# Variants of a minibinder against a Bacillus DUF4411 family protein

The target is a DUF4411 family protein from Bacillus: MDQDSSLQHTFQDVTPLLLDTNTFRYQATPGSQYKDVANRFWKKTLTRLENKEIGLYTSDEVVRELEVQSFSAHPKEVKILNEILLPQIDVLDFLYDAEAEHLVRRASAFLSQNYRLQLPSGKYMEKYPGVGDARILLTGYENDCEIVTANVKDFMLYPLLYPQSAKVLYDLIQEKYVVIDPQLYDRIQKDTRFIDFKSKIEKYKVA

The starting binder is: HKGSVAWKIAMALVDVVRKYEGSNLSDDDRAFVEAVKAALDGDVLSESEARDAFLRLQDIFWNTPDPDDN

All structures and outcomes here come from computation, and none from experiment.

Trial 1. We begin with the starting binder as the parent sequence, meaning the best so far, and make p.Ile9Asn and p.Glu47Phe. Ile9, in helix 1, touches target Ile84 and Gln88; Glu47, in helix 3, touches target Leu46 and hydrogen-bonds to Thr47. Predicted affinity falls. Phe47 lies against target Leu46, Thr47 and Glu50 without hydrogen bonds, and Asn9 keeps only target Ile84. Polar asparagine may suit that hydrophobic neighbour poorly, but either edit could be responsible.

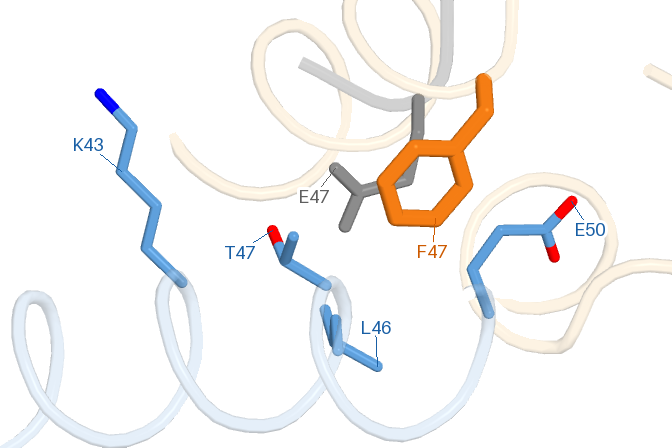
Binder edit p.Glu47Phe, with the old side chain gray, the new one orange, and target Lys43, Leu46, Thr47 and Glu50 blue. Throughout, dashed lines are the polar contacts of just the one model drawn; the text follows the consensus of the predictions, so the two can differ.

Trial 2. Next come p.Val5His and p.Tyr20Arg, both in helix 1. Val5 rests on target Leu46, Leu49 and Gln88, while Tyr20 touches target Lys79 and hydrogen-bonds to Glu83. By the model, this variant is less likely to bind. His5 keeps its neighbours and adds a hydrogen bond to the target's Gln88 backbone. Arg20 loses target Glu83 and brings positive charge near Lys79, a plausible source of the loss.

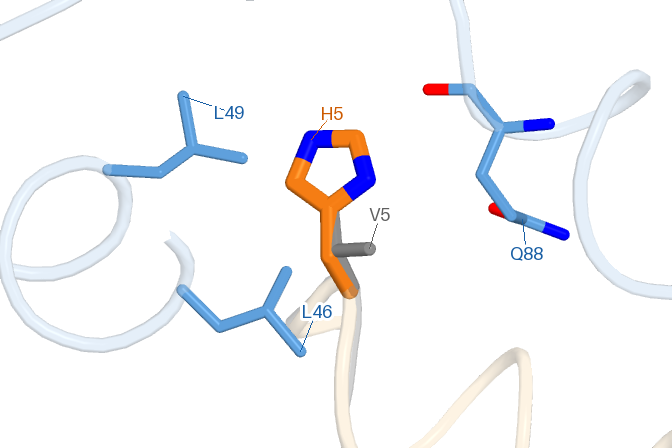
Binder edit p.Val5His with target Leu46, Leu49 and Gln88.

Trial 3. With p.Leu55Arg we replace a helix 3 leucine that leans on target Asn39. Predicted affinity falls sharply. Arg55 only grazes target Asp36 and Asn39, and binder His1 loses target Glu50. The long, charged side chain apparently cannot reproduce leucine's fit.

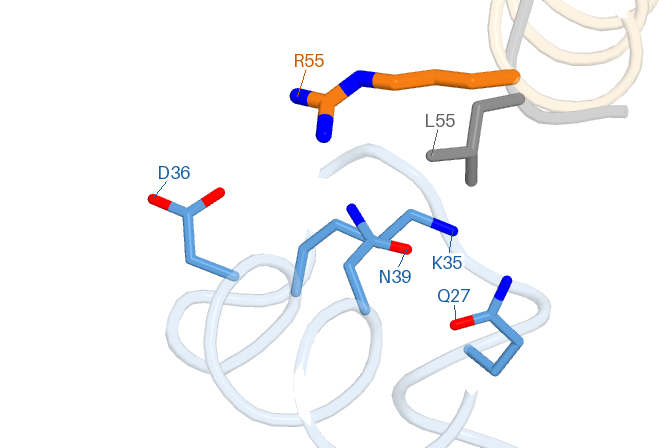
Binder edit p.Leu55Arg with target Gln27, Lys35, Asp36 and Asn39.

Trial 4. Now take p.Glu21Val with p.Glu47Val. Glu21, in helix 1, forms a salt bridge with target Lys76, and Glu47 contacts target Leu46 and Thr47. Predicted affinity rises, and both edits enter the parent sequence. Val21 hardly reaches target Lys76, although binder Trp62 gains a backbone hydrogen bond to that lysine. Val47 sits against target Leu46 and Glu50, where a compact, uncharged side chain may suit both the hydrophobic and the acidic neighbour. We cannot credit either edit alone.

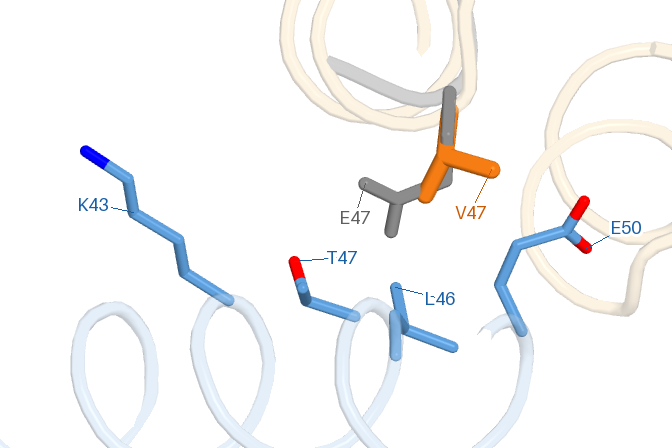
Binder edit p.Glu47Val with target Lys43, Leu46, Thr47 and Glu50.

Trial 5. The edit p.Phe61Leu replaces a helix 3 residue that spans target Lys76, Lys79 and Ile80. The model finds this variant far less likely to bind. Leu61 retains the backbone hydrogen bond to target Lys76 and still touches Ile80, but loses Lys79, and helix 1 sheds some packing. Leucine probably covers too little of the surface that the ring occupies.

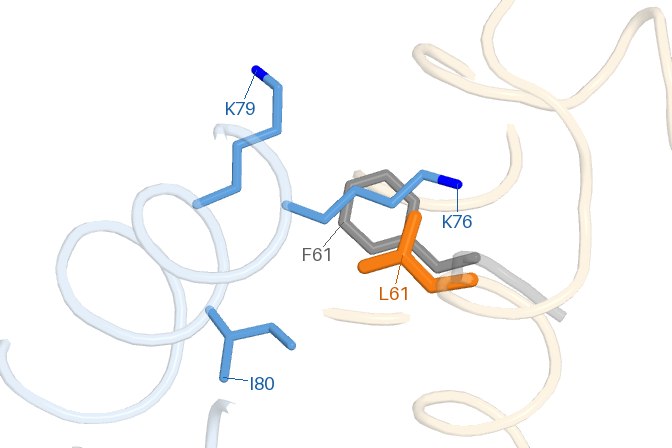
Binder edit p.Phe61Leu with target Lys76, Lys79 and Ile80.

Trial 6. Here we combine p.Ala6Leu and p.Val47Tyr. Ala6, in helix 1, only brushes target Leu46, while Val47 meets target Leu46 and Glu50. The result is a fall in predicted affinity. Leu6 still makes little contact. Tyr47 keeps target Leu46 and hydrogen-bonds to the Lys43 backbone, but leaves Glu50. The added bulk seems to buy little packing, though we cannot separate the edits.

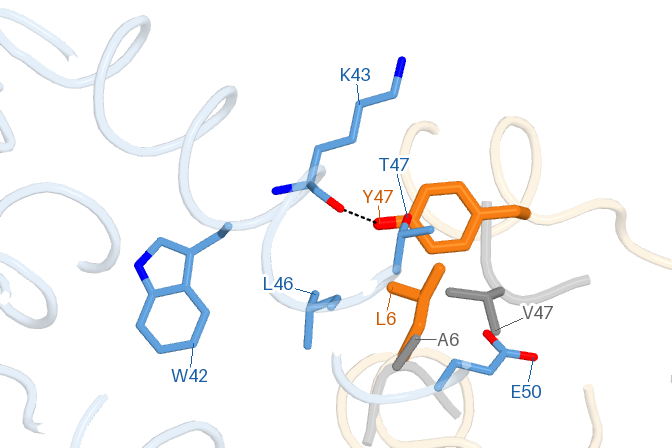
Binder edits p.Val47Tyr and p.Ala6Leu with target Trp42, Lys43, Leu46, Thr47 and Glu50.

Trial 7. Consider p.Val47Glu with p.Leu55His, replacing the valine beside target Leu46 and Glu50 and the leucine beside target Asn39. Predicted affinity falls steeply. Glu47 sits close to the like charge of target Glu50 and loses Leu46, while His55 hydrogen-bonds to target Asn39. Charge repulsion and the loss of leucine may both contribute.

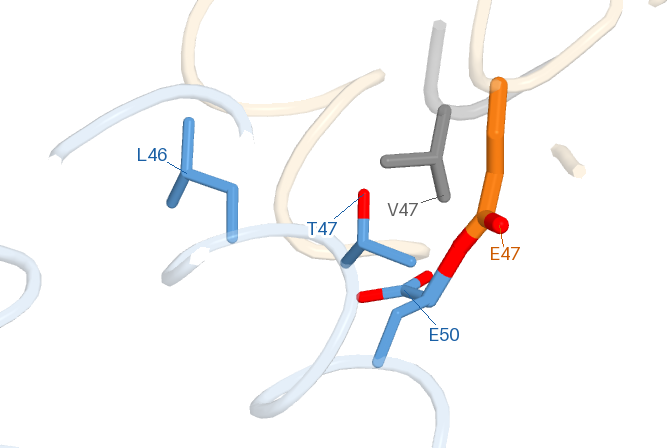
Binder edit p.Val47Glu with target Leu46, Thr47 and Glu50.

Trial 8. In helix 1, p.Ala12Ile enlarges a side chain that rests on target Ile84. By the model, the variant is far less likely to bind. No reliable arrangement of the complex emerges, so we have no new contacts to read. Perhaps the branched side chain is too large for this space.

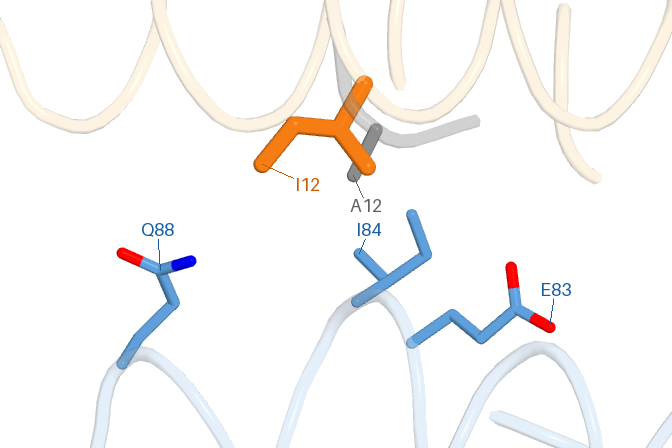
Binder edit p.Ala12Ile with target Glu83, Ile84 and Gln88.

Trial 9. We turn to p.Phe61Val and p.Asp66Ser. Phe61 covers target Lys76, Lys79 and Ile80, and Asp66, in the loop after helix 3, forms a salt bridge with target Lys76. There is a large fall in predicted affinity. Val61 reaches only target Lys76, and Ser66 scarcely touches it. Losing the ring is a likely cause, given trial 5, and the missing salt bridge may add to it.

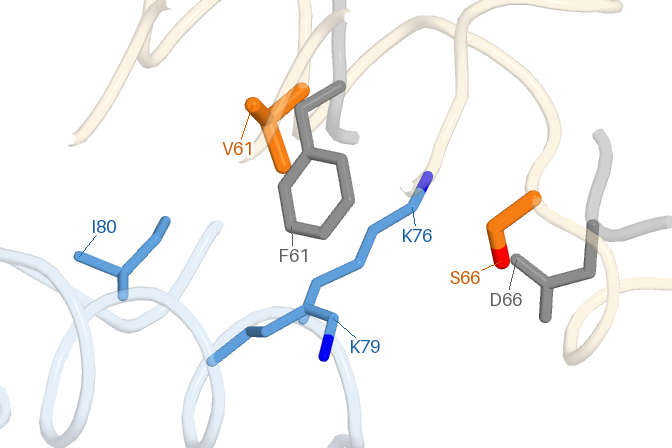
Binder edits p.Phe61Val and p.Asp66Ser with target Lys76, Lys79 and Ile80.

Trial 10. Our next edit is p.Gln58Tyr, in helix 3. Gln58 hydrogen-bonds to target Lys35 and the backbones of Gln27 and Ala28, and touches Pro30 and Ile80. Predicted affinity falls. Tyr58 preserves that packing and the bond to target Ala28, but loses the bonds to Gln27 and Lys35. Glutamine's amide, with separate donor and acceptor atoms, probably serves this polar site better than a hydroxyl.

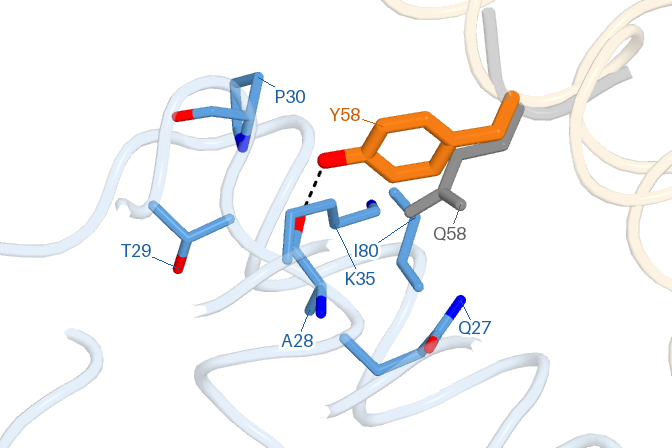
Binder edit p.Gln58Tyr with target Gln27, Ala28, Pro30, Lys35 and Ile80.

Trial 11. With p.Thr64Asn we change a loop residue whose backbone hydrogen-bonds to target Lys76. The model rates this variant less likely to bind. Asn64 keeps the same bond, so the local contacts do not explain the result. The effect may be indirect, since binder Ala12 and Val16 lose target Ile84, and binder Tyr20 loses its hydrogen bond to target Glu83.

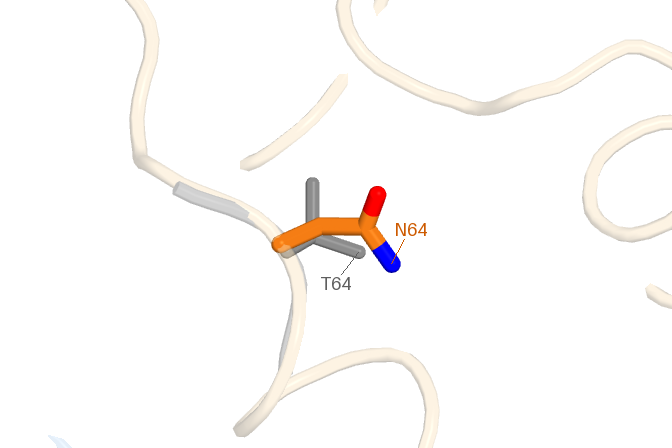
Binder edit p.Thr64Asn, with no target residue near enough to draw.

Trial 12. In the loop before helix 1, p.Ser4Lys replaces a serine that just skims target Glu50. Predicted affinity falls. Lys4 lies against that glutamate without a salt bridge, and the backbones of binder Val5 and Ala6 hydrogen-bond to it. Meanwhile, binder Ala12 and Phe54 lose target Ile84, suggesting that the new polar contacts cost more valuable hydrophobic ones.

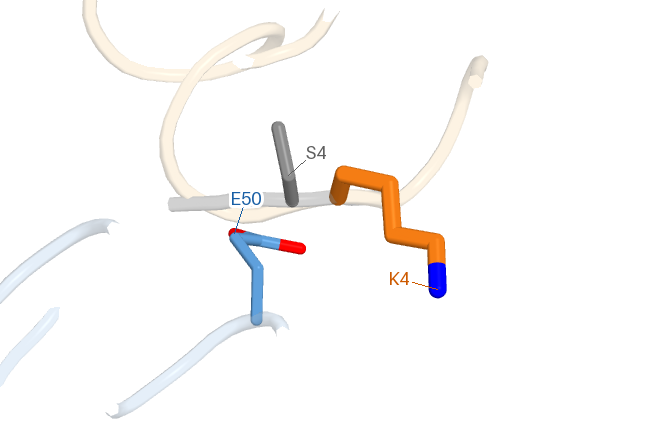
Binder edit p.Ser4Lys with target Glu50.

Trial 13. Now p.Leu13Ala shortens a helix 1 side chain that sits against target Ile84. Predicted affinity rises sharply, and the edit joins the parent sequence. Ala13 itself makes little contact. However, binder Lys19 gains a salt bridge with target Glu83, binder Phe54 reaches target Gln27, and binder Trp62 meets target Ile80. Removing bulk may let both helices settle better onto the target.

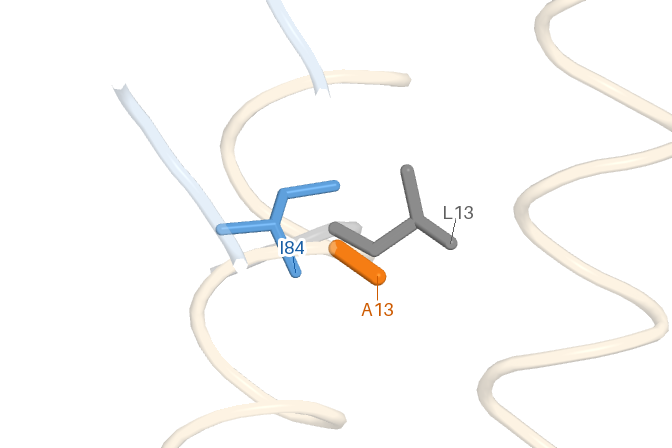
Binder edit p.Leu13Ala with target Ile84.

Trial 14. In helix 3, p.Arg51Phe replaces an arginine that touches target Leu46 and the similarly charged Lys43. By the model, this variant is more likely to bind, and it becomes the parent sequence. Phe51 nestles among target Asn39, Trp42, Lys43 and Leu46. The ring likely helps by both removing repulsion and burying more hydrophobic surface.

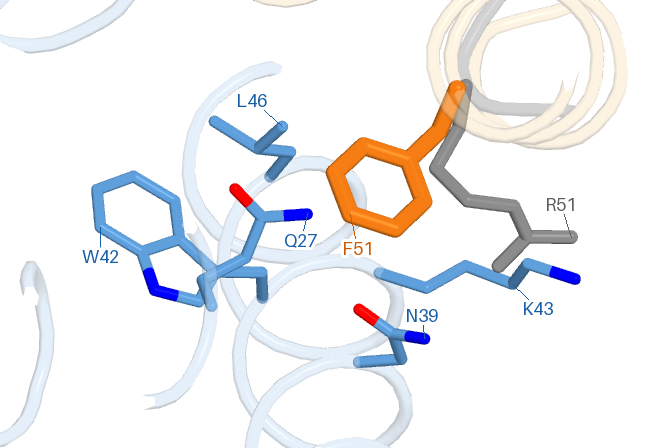
Binder edit p.Arg51Phe with target Gln27, Asn39, Trp42, Lys43 and Leu46.

Trial 15. We pair p.Gln58Trp with p.Phe61Glu. Gln58 now hydrogen-bonds to target Gln27 and Lys35 and touches Ile80; Phe61 lies across target Lys76, Lys79 and Ile80. Predicted affinity falls. Trp58 contacts target Pro30, Lys76, Glu77 and Ile80 without hydrogen bonds, while Glu61 trades packing for salt bridges with target Lys76 and Lys79. These new contacts may partly offset the missing amide and phenyl ring, but neither edit is tested alone.

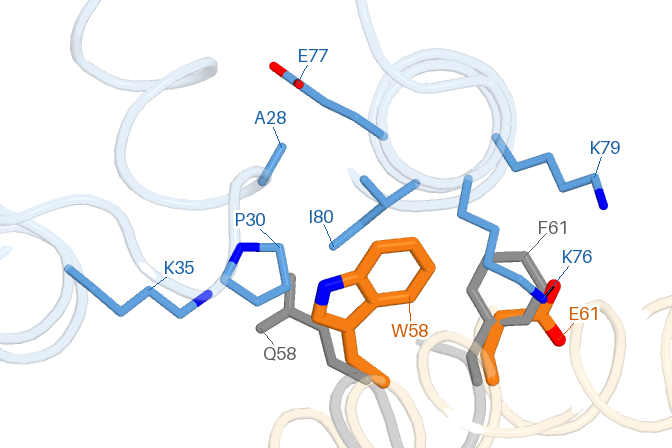
Binder edits p.Gln58Trp and p.Phe61Glu with target Pro30, Lys35, Lys76, Glu77, Lys79 and Ile80.

The best variant overall carries p.Leu13Ala, p.Glu21Val, p.Glu47Val and p.Arg51Phe. Its interface is confidently predicted, and by the model it is far more likely to bind than the starting binder.

Its sequence is: HKGSVAWKIAMAAVDVVRKYVGSNLSDDDRAFVEAVKAALDGDVLSVSEAFDAFLRLQDIFWNTPDPDDN

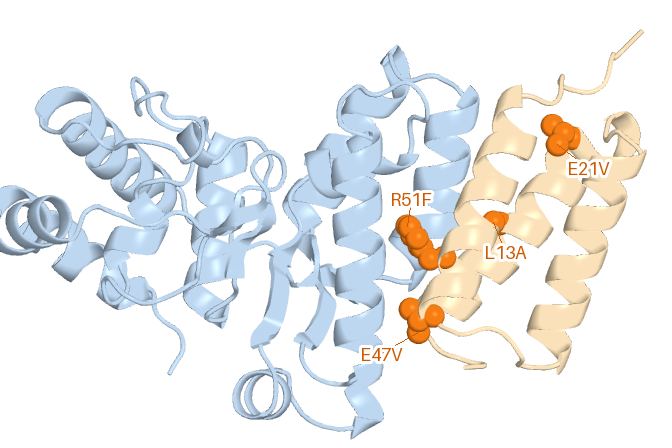
The whole final complex, with the target pale blue, the binder pale orange and the side chains that differ from the start as orange spheres.

So what does this target want? On binder helix 1, the predictions favor small side chains facing target Ile84, namely alanine at 12 and 13, flanked by hydrophobic Ile9 and Val16. In the best variant, binder Val5 covers target Leu46 and Leu49, while binder Lys19 and Tyr20 make polar contacts with target Glu83.

On binder helix 3, they favor phenylalanine at 51, leucine at 55, glutamine's hydrogen-bonding amide at 58, and phenylalanine at 61 across target Lys76, Lys79 and Ile80. Compact valine at 47 is favored too, though that position only ever changes alongside another. Binder Phe54 and Trp62 supply further aromatic packing but are never varied, and binder Thr64 and Asp66 hold target Lys76 from the loop.

The predictions argue against bulk at binder positions 12 and 13, smaller side chains at 61, arginine at 55, lysine at 4 and asparagine at 64, and probably against like charges beside target Lys43, Glu50 and Lys79. An added hydrogen bond or salt bridge does not by itself ensure higher predicted affinity, particularly when hydrophobic packing is lost in exchange.